Side-chain swaps in a minibinder against a Paenibacillus thioredoxin domain

The target was a thioredoxin domain-containing protein from Paenibacillus, or possibly one domain of it. The site was mostly helical, with hydrophobic side chains bordered by lysines and arginines.

Target sequence: MRKHPAFRRLTMGSVTVIELTEEDLIRKVGEREGEFAVLVYTPLCGTCKLALRMFGIVSEAIPGMAVYQCNINFAPMAVRTWNLTTVPSVLLFNEGQLIDRLNRIQSVDALFRFFKRETNGDT

Starting binder, 65 residues long: NLSREDIKEFAKIIKKLIEEMYEDMKEIMENEDESEEDKEELEFYKKQLKELKKLKKKFYKRLRQ

Backbone model:
């Protein structure tokens, strides 16, 4: 059961993607917190596990980007509010608004481009 | 135009991800071939692994000039 000795199942020592409840997510948006990204997932989604690994690791390469994960099985208001129809997806929030999203996480390269465009603006 | 430091960091990230993917694939295979979902998951891993190895080679080559 605990044959993976270097890391816990949900959180890693040097790599941490904090789990948000629906309440936490709604509060962060309502308080108009600065830029952060959320990977939305479900536990039984076969591609979500790898997507979460890619999300966590790529986020380490983007300094200053706060990242989180959210299990949408327990987030019905978030699903309705932001029309979450696809998992895994990455949602990018800034100052109370959903400013972009990536509805398919096809590769590390695609995820990296998503983060870099948001960091560098349009150019 | 990625800086040399950016390339170095991405090469480390890609290597770490590949190692974790092999561990995941090992676990999937050890649980036997229970379902079509397990087969599809394994094929997704194989596809991503192929692309990551190409990317790692590209970054490594630029670092070891």
């Amino acid at each position: 059961m605990r044959k993976h000795p270097a890391f816990r199942r949900l959180t890693m020592g040097s790599v941490t993607v904090i789990e948000l409840t629906e309440e936490d997510l709604i509060r962060k948006v309502g308080e108009r917190e600065g830029e952060f990204a959320v990977l939305v997932y479900t536990p039984l989604c076969g591609t979500c596990k790898l997507a979460l690994r890619m999300f966590g690791i790529v986020s380490e390469a983007i300094p200053g980007m706060a990242v989180y994960q959210c299990n949408i099985n327990f987030a019905p208001m978030a699903v309705r509010t932001w029309n979450l129809t696809t998992v895994p997806s990455v949602l990018l929030f800034n100052e109370g608004q959903l400013i972009d999203r990536l509805n398919r996480i096809q590769s590390v390269d695609a995820l990296f481009r998503f983060f870099k465009r948001e960091t560098n603006g349009d150019t | 135009n990625l800086s040399r430091e950016d390339i170095k960091e991405f090469a480390k990230i890609i290597k770490k991800l590949i190692e974790e993917m092999y561990e995941d694939m090992k676990e999937i295979m050890e649980n036997e071939d229970e379902s079509e979902e397990d087969k599809e998951e394994l094929e997704f891993y194989k596809k991503q692994l192929k692309e990551l190895k190409k990317l790692k080679k590209k970054f490594y080559k630029r670092l070891r000039q």

The binder's first helix lay along the target's Arg53, Ile57 and Phe112, and its second met the target's Thr47, Leu50 and Val108. All structures and effects on binding were computed, and none has been tested by experiment. Each variant was built on the best design so far, the incumbent, and compared with it.

The first swap was K16E, in the binder's first helix, where lysine only grazed the target's Ser14, Val15, Ile57 and Glu60. The variant was superior by the score and became the incumbent. Glu16 made no lasting contact, but the binder shifted, bringing its Phe10 onto the target's Ile57 and its Gln48 onto the target's Met54 while losing some other packing. Removing a positive charge may have suited this rather basic site.

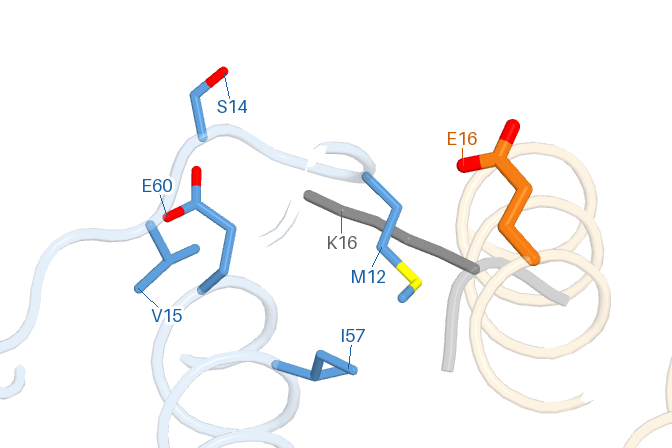
K16E near the target's Ser14, Val15, Ile57 and Glu60, with the old side chain gray, the new one orange and target residues blue. Dashes in these pictures mark polar contacts in a single prediction; the text counts only contacts that most of the models share.

In the second helix, Q48R replaced a glutamine that lay against the target's Leu50 and Met54 and hydrogen-bonded to the backbone of its Gln106. By the score this was far inferior, and the binder could not be placed reliably. Arginine, longer and charged, probably could not reproduce the amide's fit.

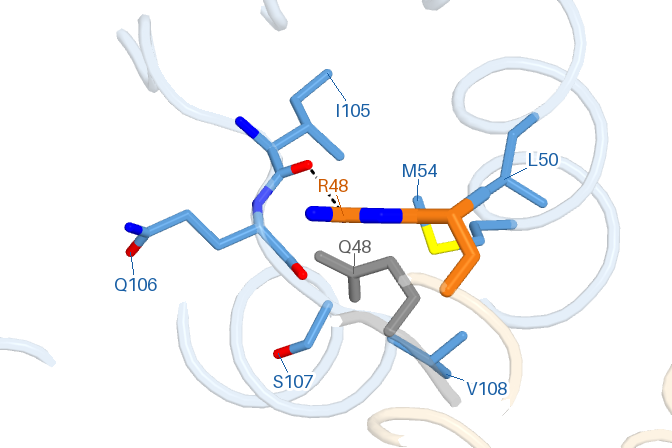
Q48R among the target's Leu50, Met54, Gln106 and Val108.

Next came F10L/I13V/F44H. The binder's Phe10 had touched the target's Ile57, Ala61 and Phe112, its Ile13 the target's Ile57, and its Phe44 the target's Thr47 and Leu50. The combination proved superior by the score and was carried forward. Leu10 now met the target's Asp109 and Phe112, while Val13 and His44 kept their predecessors' partners. The binder moved again, and its Asp6 settled against the target's Phe112 and formed a salt bridge with Lys116, although the second helix lost hydrogen bonds. Smaller side chains may have allowed the move, but no single swap could be credited.

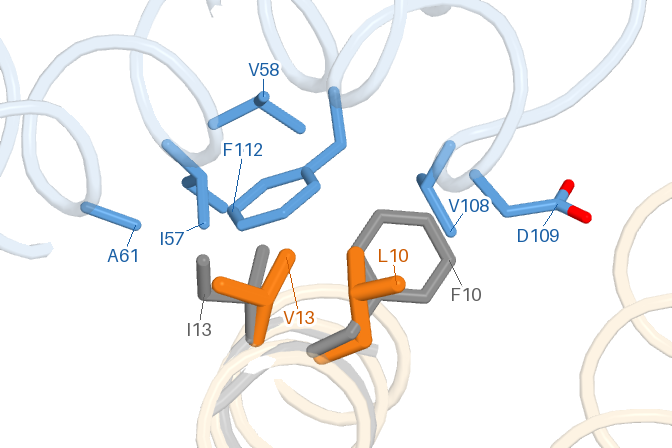
F10L/I13V beside the target's Ile57, Ala61, Asp109 and Phe112, with the old binder superimposed on the new pose.

E16L altered a glutamate that only brushed the target's Ile57. The score was about level, so the incumbent stayed. Leucine did rest on Ile57, but the binder's Glu20 lost a hydrogen bond to the backbone of the target's Ser14. Since a neutral residue served about as well as an acid, the earlier gain here may have come from losing the lysine.

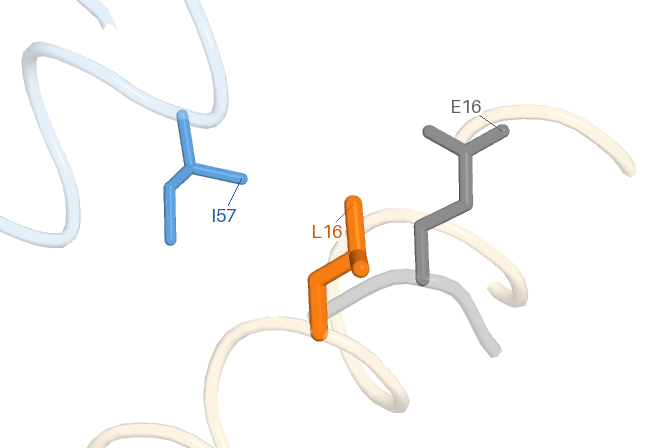
E16L next to the target's Ile57.

F59L changed a second-helix phenylalanine that had no regular contact with the target. Superior by the score, this variant took over as incumbent. Leu59 made no such contact either. The binder's Leu17 reached the target's Val108, and its Glu20 lost the bond to the target's Ser14. A change in how the binder's helices packed together was possible, but the contacts did not explain the gain.

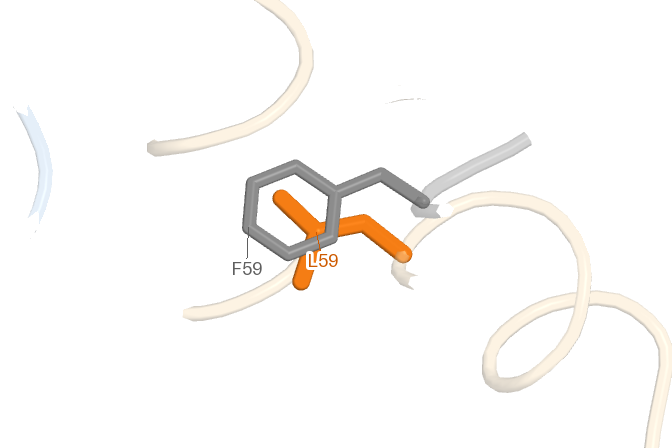
F59L, with no target residue close enough to be drawn.

D6F put an aromatic ring in place of the aspartate that leaned on the target's Phe112 and paired with its Lys116. The result was far inferior by the score, with no dependable binding arrangement. A ring might seem a natural neighbor for Phe112, but it could not supply the charge pair, which was the likely cost.

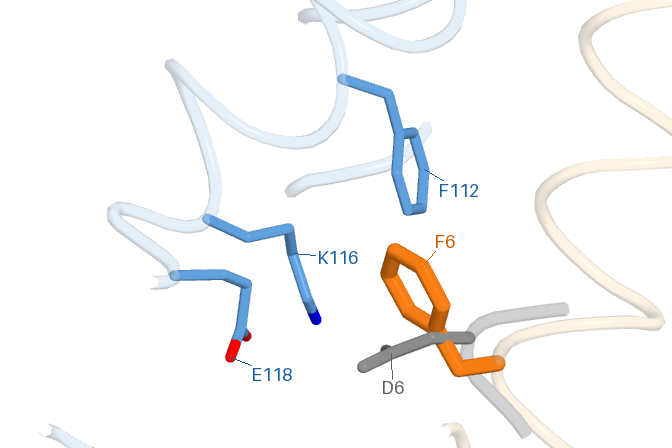
D6F near the target's Phe112, Lys116 and Glu118, overlaid on the earlier design's pose.

In N1Y/E9W/Q48H, the binder's Asn1 had skimmed the target's Arg113, and its Glu9 had lain against the target's Ala61 and Phe112. Its Gln48 touched the target's Leu50 and was again bonded to the Gln106 backbone. This variant was far inferior by the score, and its position on the target was uncertain. Tryptophan may have been too bulky, or losing the glutamine may have hurt as before; the effects could not be separated.

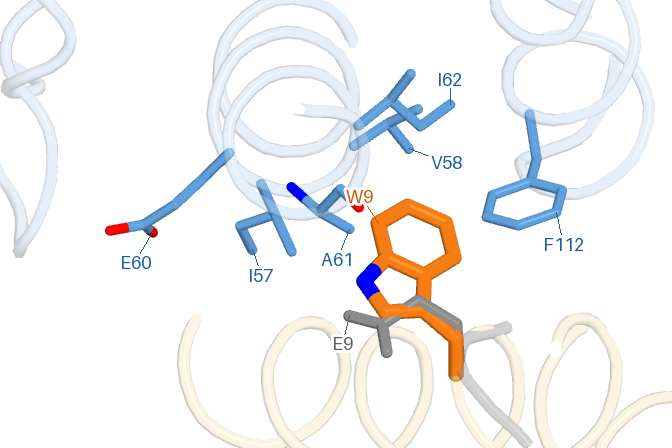
E9W near the target's Ile57, Ala61 and Phe112, overlaid on the earlier design's pose.

L2Y/D6R/L52F replaced the binder's Leu2, which lay on the target's Phe112 and Arg113, its Asp6, the partner of the target's Lys116, and its Leu52, which rested on the target's Val108. The score put it far below the incumbent, and no trustworthy complex emerged. Arginine would have set like charges together where the salt bridge had been, though either larger ring could also have contributed.

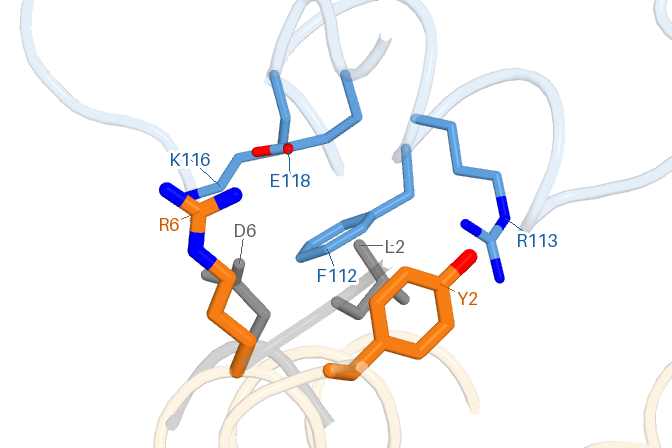
L2Y/D6R near the target's Phe112, Arg113 and Lys116, overlaid on the earlier design's pose.

E9K/E16D changed a pair of first-helix glutamates. Glu9 touched the target's Ala61 and Phe112, while Glu16 now hydrogen-bonded to the target's Ser14, met its Ile57 and sat near the like charge of its Glu60. The variant was roughly equal by the score and was not kept. Lys9 retained the contact with Phe112, and Asp16 that with Ile57. Unless the swaps offset each other, neither position seemed to need glutamate specifically.

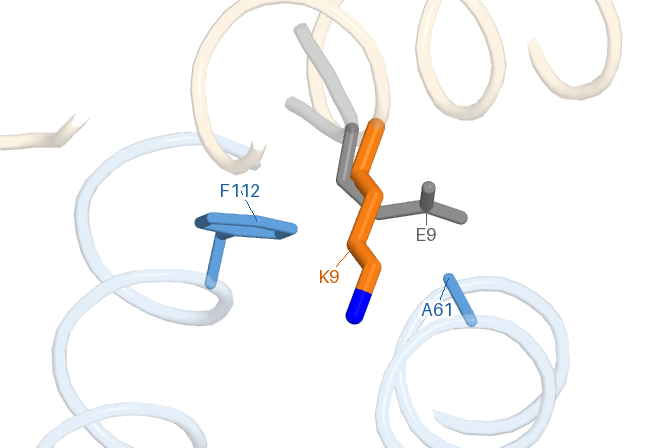
E9K beside the target's Ala61 and Phe112.

M21L exchanged the first-helix methionine lying against the target's Leu50. It was inferior by the score. Leucine still touched Leu50, and the binder's Glu20 picked up the target's Ile57, so the contacts offered no clear explanation. Perhaps the flexible, unbranched methionine fitted better.

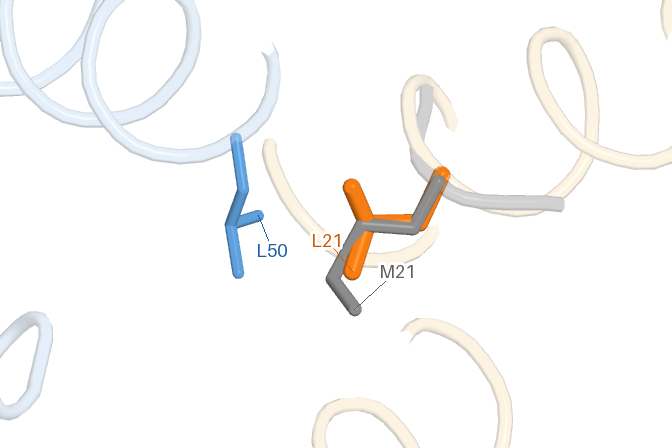
M21L against the target's Leu50.

E41M replaced a second-helix glutamate that just reached the target's Gly46 and Lys49. The score hardly moved, and the incumbent remained. Methionine lay along Lys49, possibly trading a weak charge attraction for nonpolar contact of similar value.

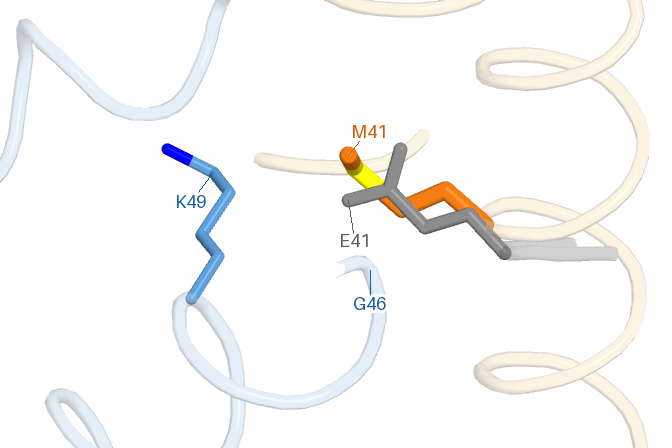
E41M near the target's Gly46 and Lys49.

One turn along, Y45K swapped out a tyrosine that rested on the target's Leu50. The variant came out far inferior by the score, without a credible placement. Lysine would have removed the ring's broad surface and added positive charge near the target's Lys49, and either could have mattered.

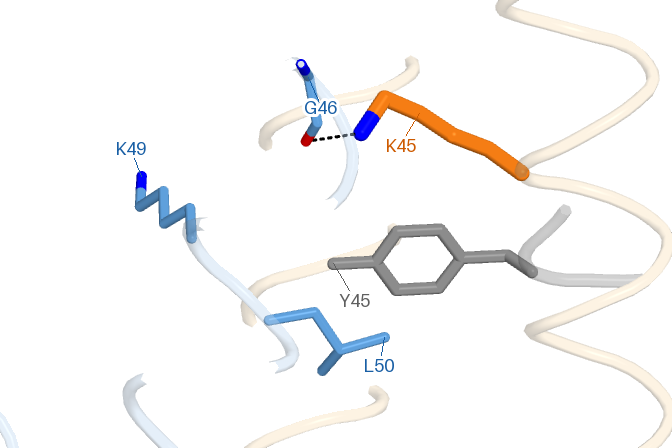
Y45K near the target's Gly46, Lys49 and Leu50.

D6I returned to the aspartate beside the target's Phe112 and Lys116. By the score it was far inferior, and the predicted complex was again unreliable. With both an aromatic and a smaller aliphatic replacement faring badly, loss of the acid looked a likelier cause than bulk alone.

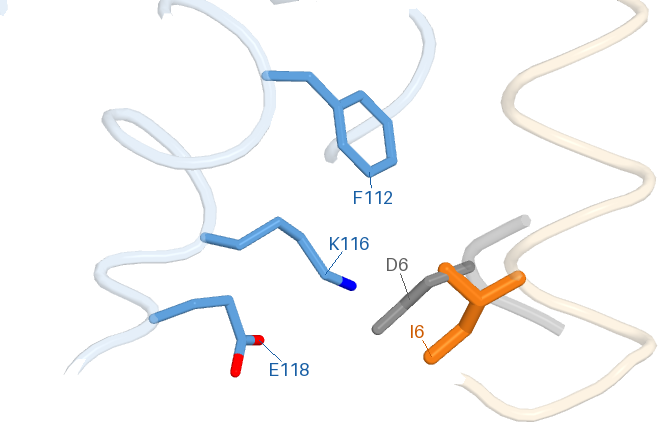
D6I near the target's Phe112, Lys116 and Glu118, overlaid on the earlier design's pose.

E9I/E20V replaced the binder's Glu9, against the target's Ala61 and Phe112, and its Glu20, which formed a salt bridge with the target's Arg53. This pair was superior by the score and became the incumbent. Ile9 lay on Phe112 and Val20 on Arg53, while the binder's Leu10 left the target's Asp109 and its Ile14 left the target's Val108. Nonpolar side chains may have suited the ring and the arginine's hydrocarbon stem, especially as the binder's Asp24 still paired with Arg53. Neither swap was tested alone.

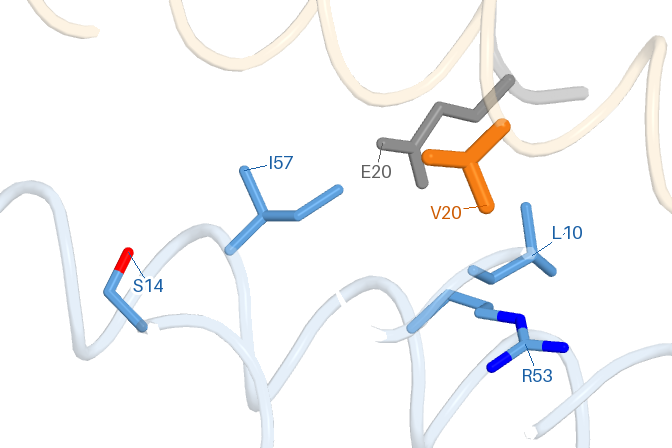
E20V among the target's Leu10, Ser14, Arg53 and Ile57.

V13R/V20T/D24I altered the binder's Val13, on the target's Ile57, along with its Val20 and Asp24, which respectively lay against and paired with the target's Arg53. It was far inferior by the score, and no convincing arrangement was found. It brought a large charged group to a hydrophobic patch and removed the remaining acid partner of Arg53, but blame could not be assigned to one swap.

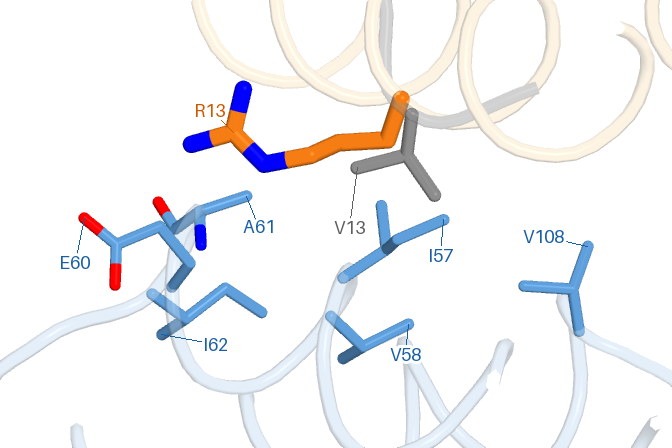
V13R near the target's Ile57, Val58, Ala61 and Val108, overlaid on the earlier design's pose.

E30A shortened a first-helix glutamate with no persistent target contact. The score was essentially unchanged, and the swap was not retained. Alanine also stayed clear of the target, as expected for a position outside the interface.

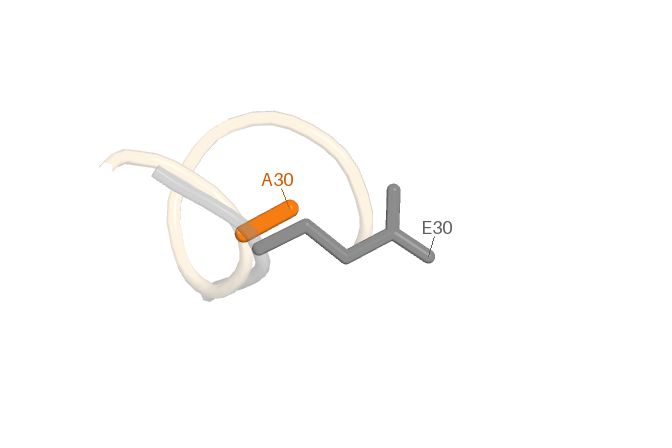
E30A, with the old binder superimposed on the new pose and no target residue near enough to draw.

M21L was then tried on the newer incumbent, whose methionine still touched the target's Leu50. Once more the variant was inferior by the score. Leucine kept that contact and the binder's Ile14 regained the target's Val108, but its Gln48 lost the bond to the target's Gln106 backbone. That loss had not accompanied the earlier attempt, so a subtle difference in fit remained the more consistent guess.

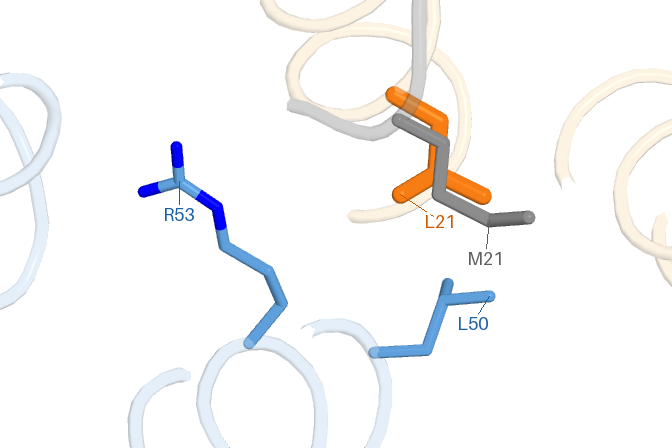
M21L beside the target's Leu50 and Arg53.

The best design overall therefore carried E9I/F10L/I13V/K16E/E20V/F59L. It was far superior to the start by the score, and its interface was predicted with confidence.

Final binder sequence: NLSREDIKILAKVIKELIEVMYEDMKEIMENEDESEEDKEELEHYKKQLKELKKLKKKLYKRLRQ

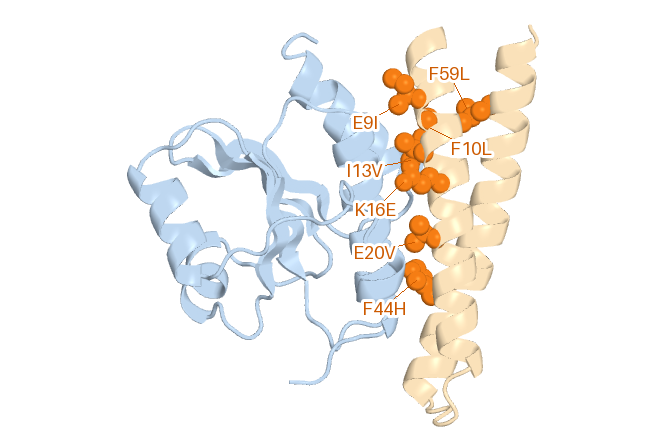
The final complex, with the target pale blue, the binder pale orange and side chains that differ from the start as orange spheres.

The predictions favored a largely nonpolar binding face with a few well-placed polar groups. The binder's Leu2, Ile9 and Leu10 gathered around the target's Phe112, while its Val13, Leu17 and Leu52 covered the patch formed by the target's Met54, Ile57 and Val108. Modest aliphatic side chains appeared to suit these places, although the evidence came from combined swaps and Leu17 was never varied. The target's Leu50 was surrounded by the binder's Met21, His44, Tyr45 and Gln48. There the predictions preferred methionine to leucine at 21, tyrosine to lysine at 45, and glutamine, with its bond to the target's Gln106 backbone, to arginine at 48.

Among the charges, the clearest predicted preference was for aspartate at binder position 6, facing the target's Lys116. The binder's Asp24 paired with the target's Arg53, leaving position 20 able to take valine. Binder positions 30 and 41 tolerated the swaps tried, position 16 accepted acids or leucine, and position 59, off the interface, favored leucine over phenylalanine for unclear reasons. The predictions argued against replacing Asp6, putting positive charge at binder positions 45 or 48 and, less certainly, crowding the hydrophobic patches with bulkier side chains.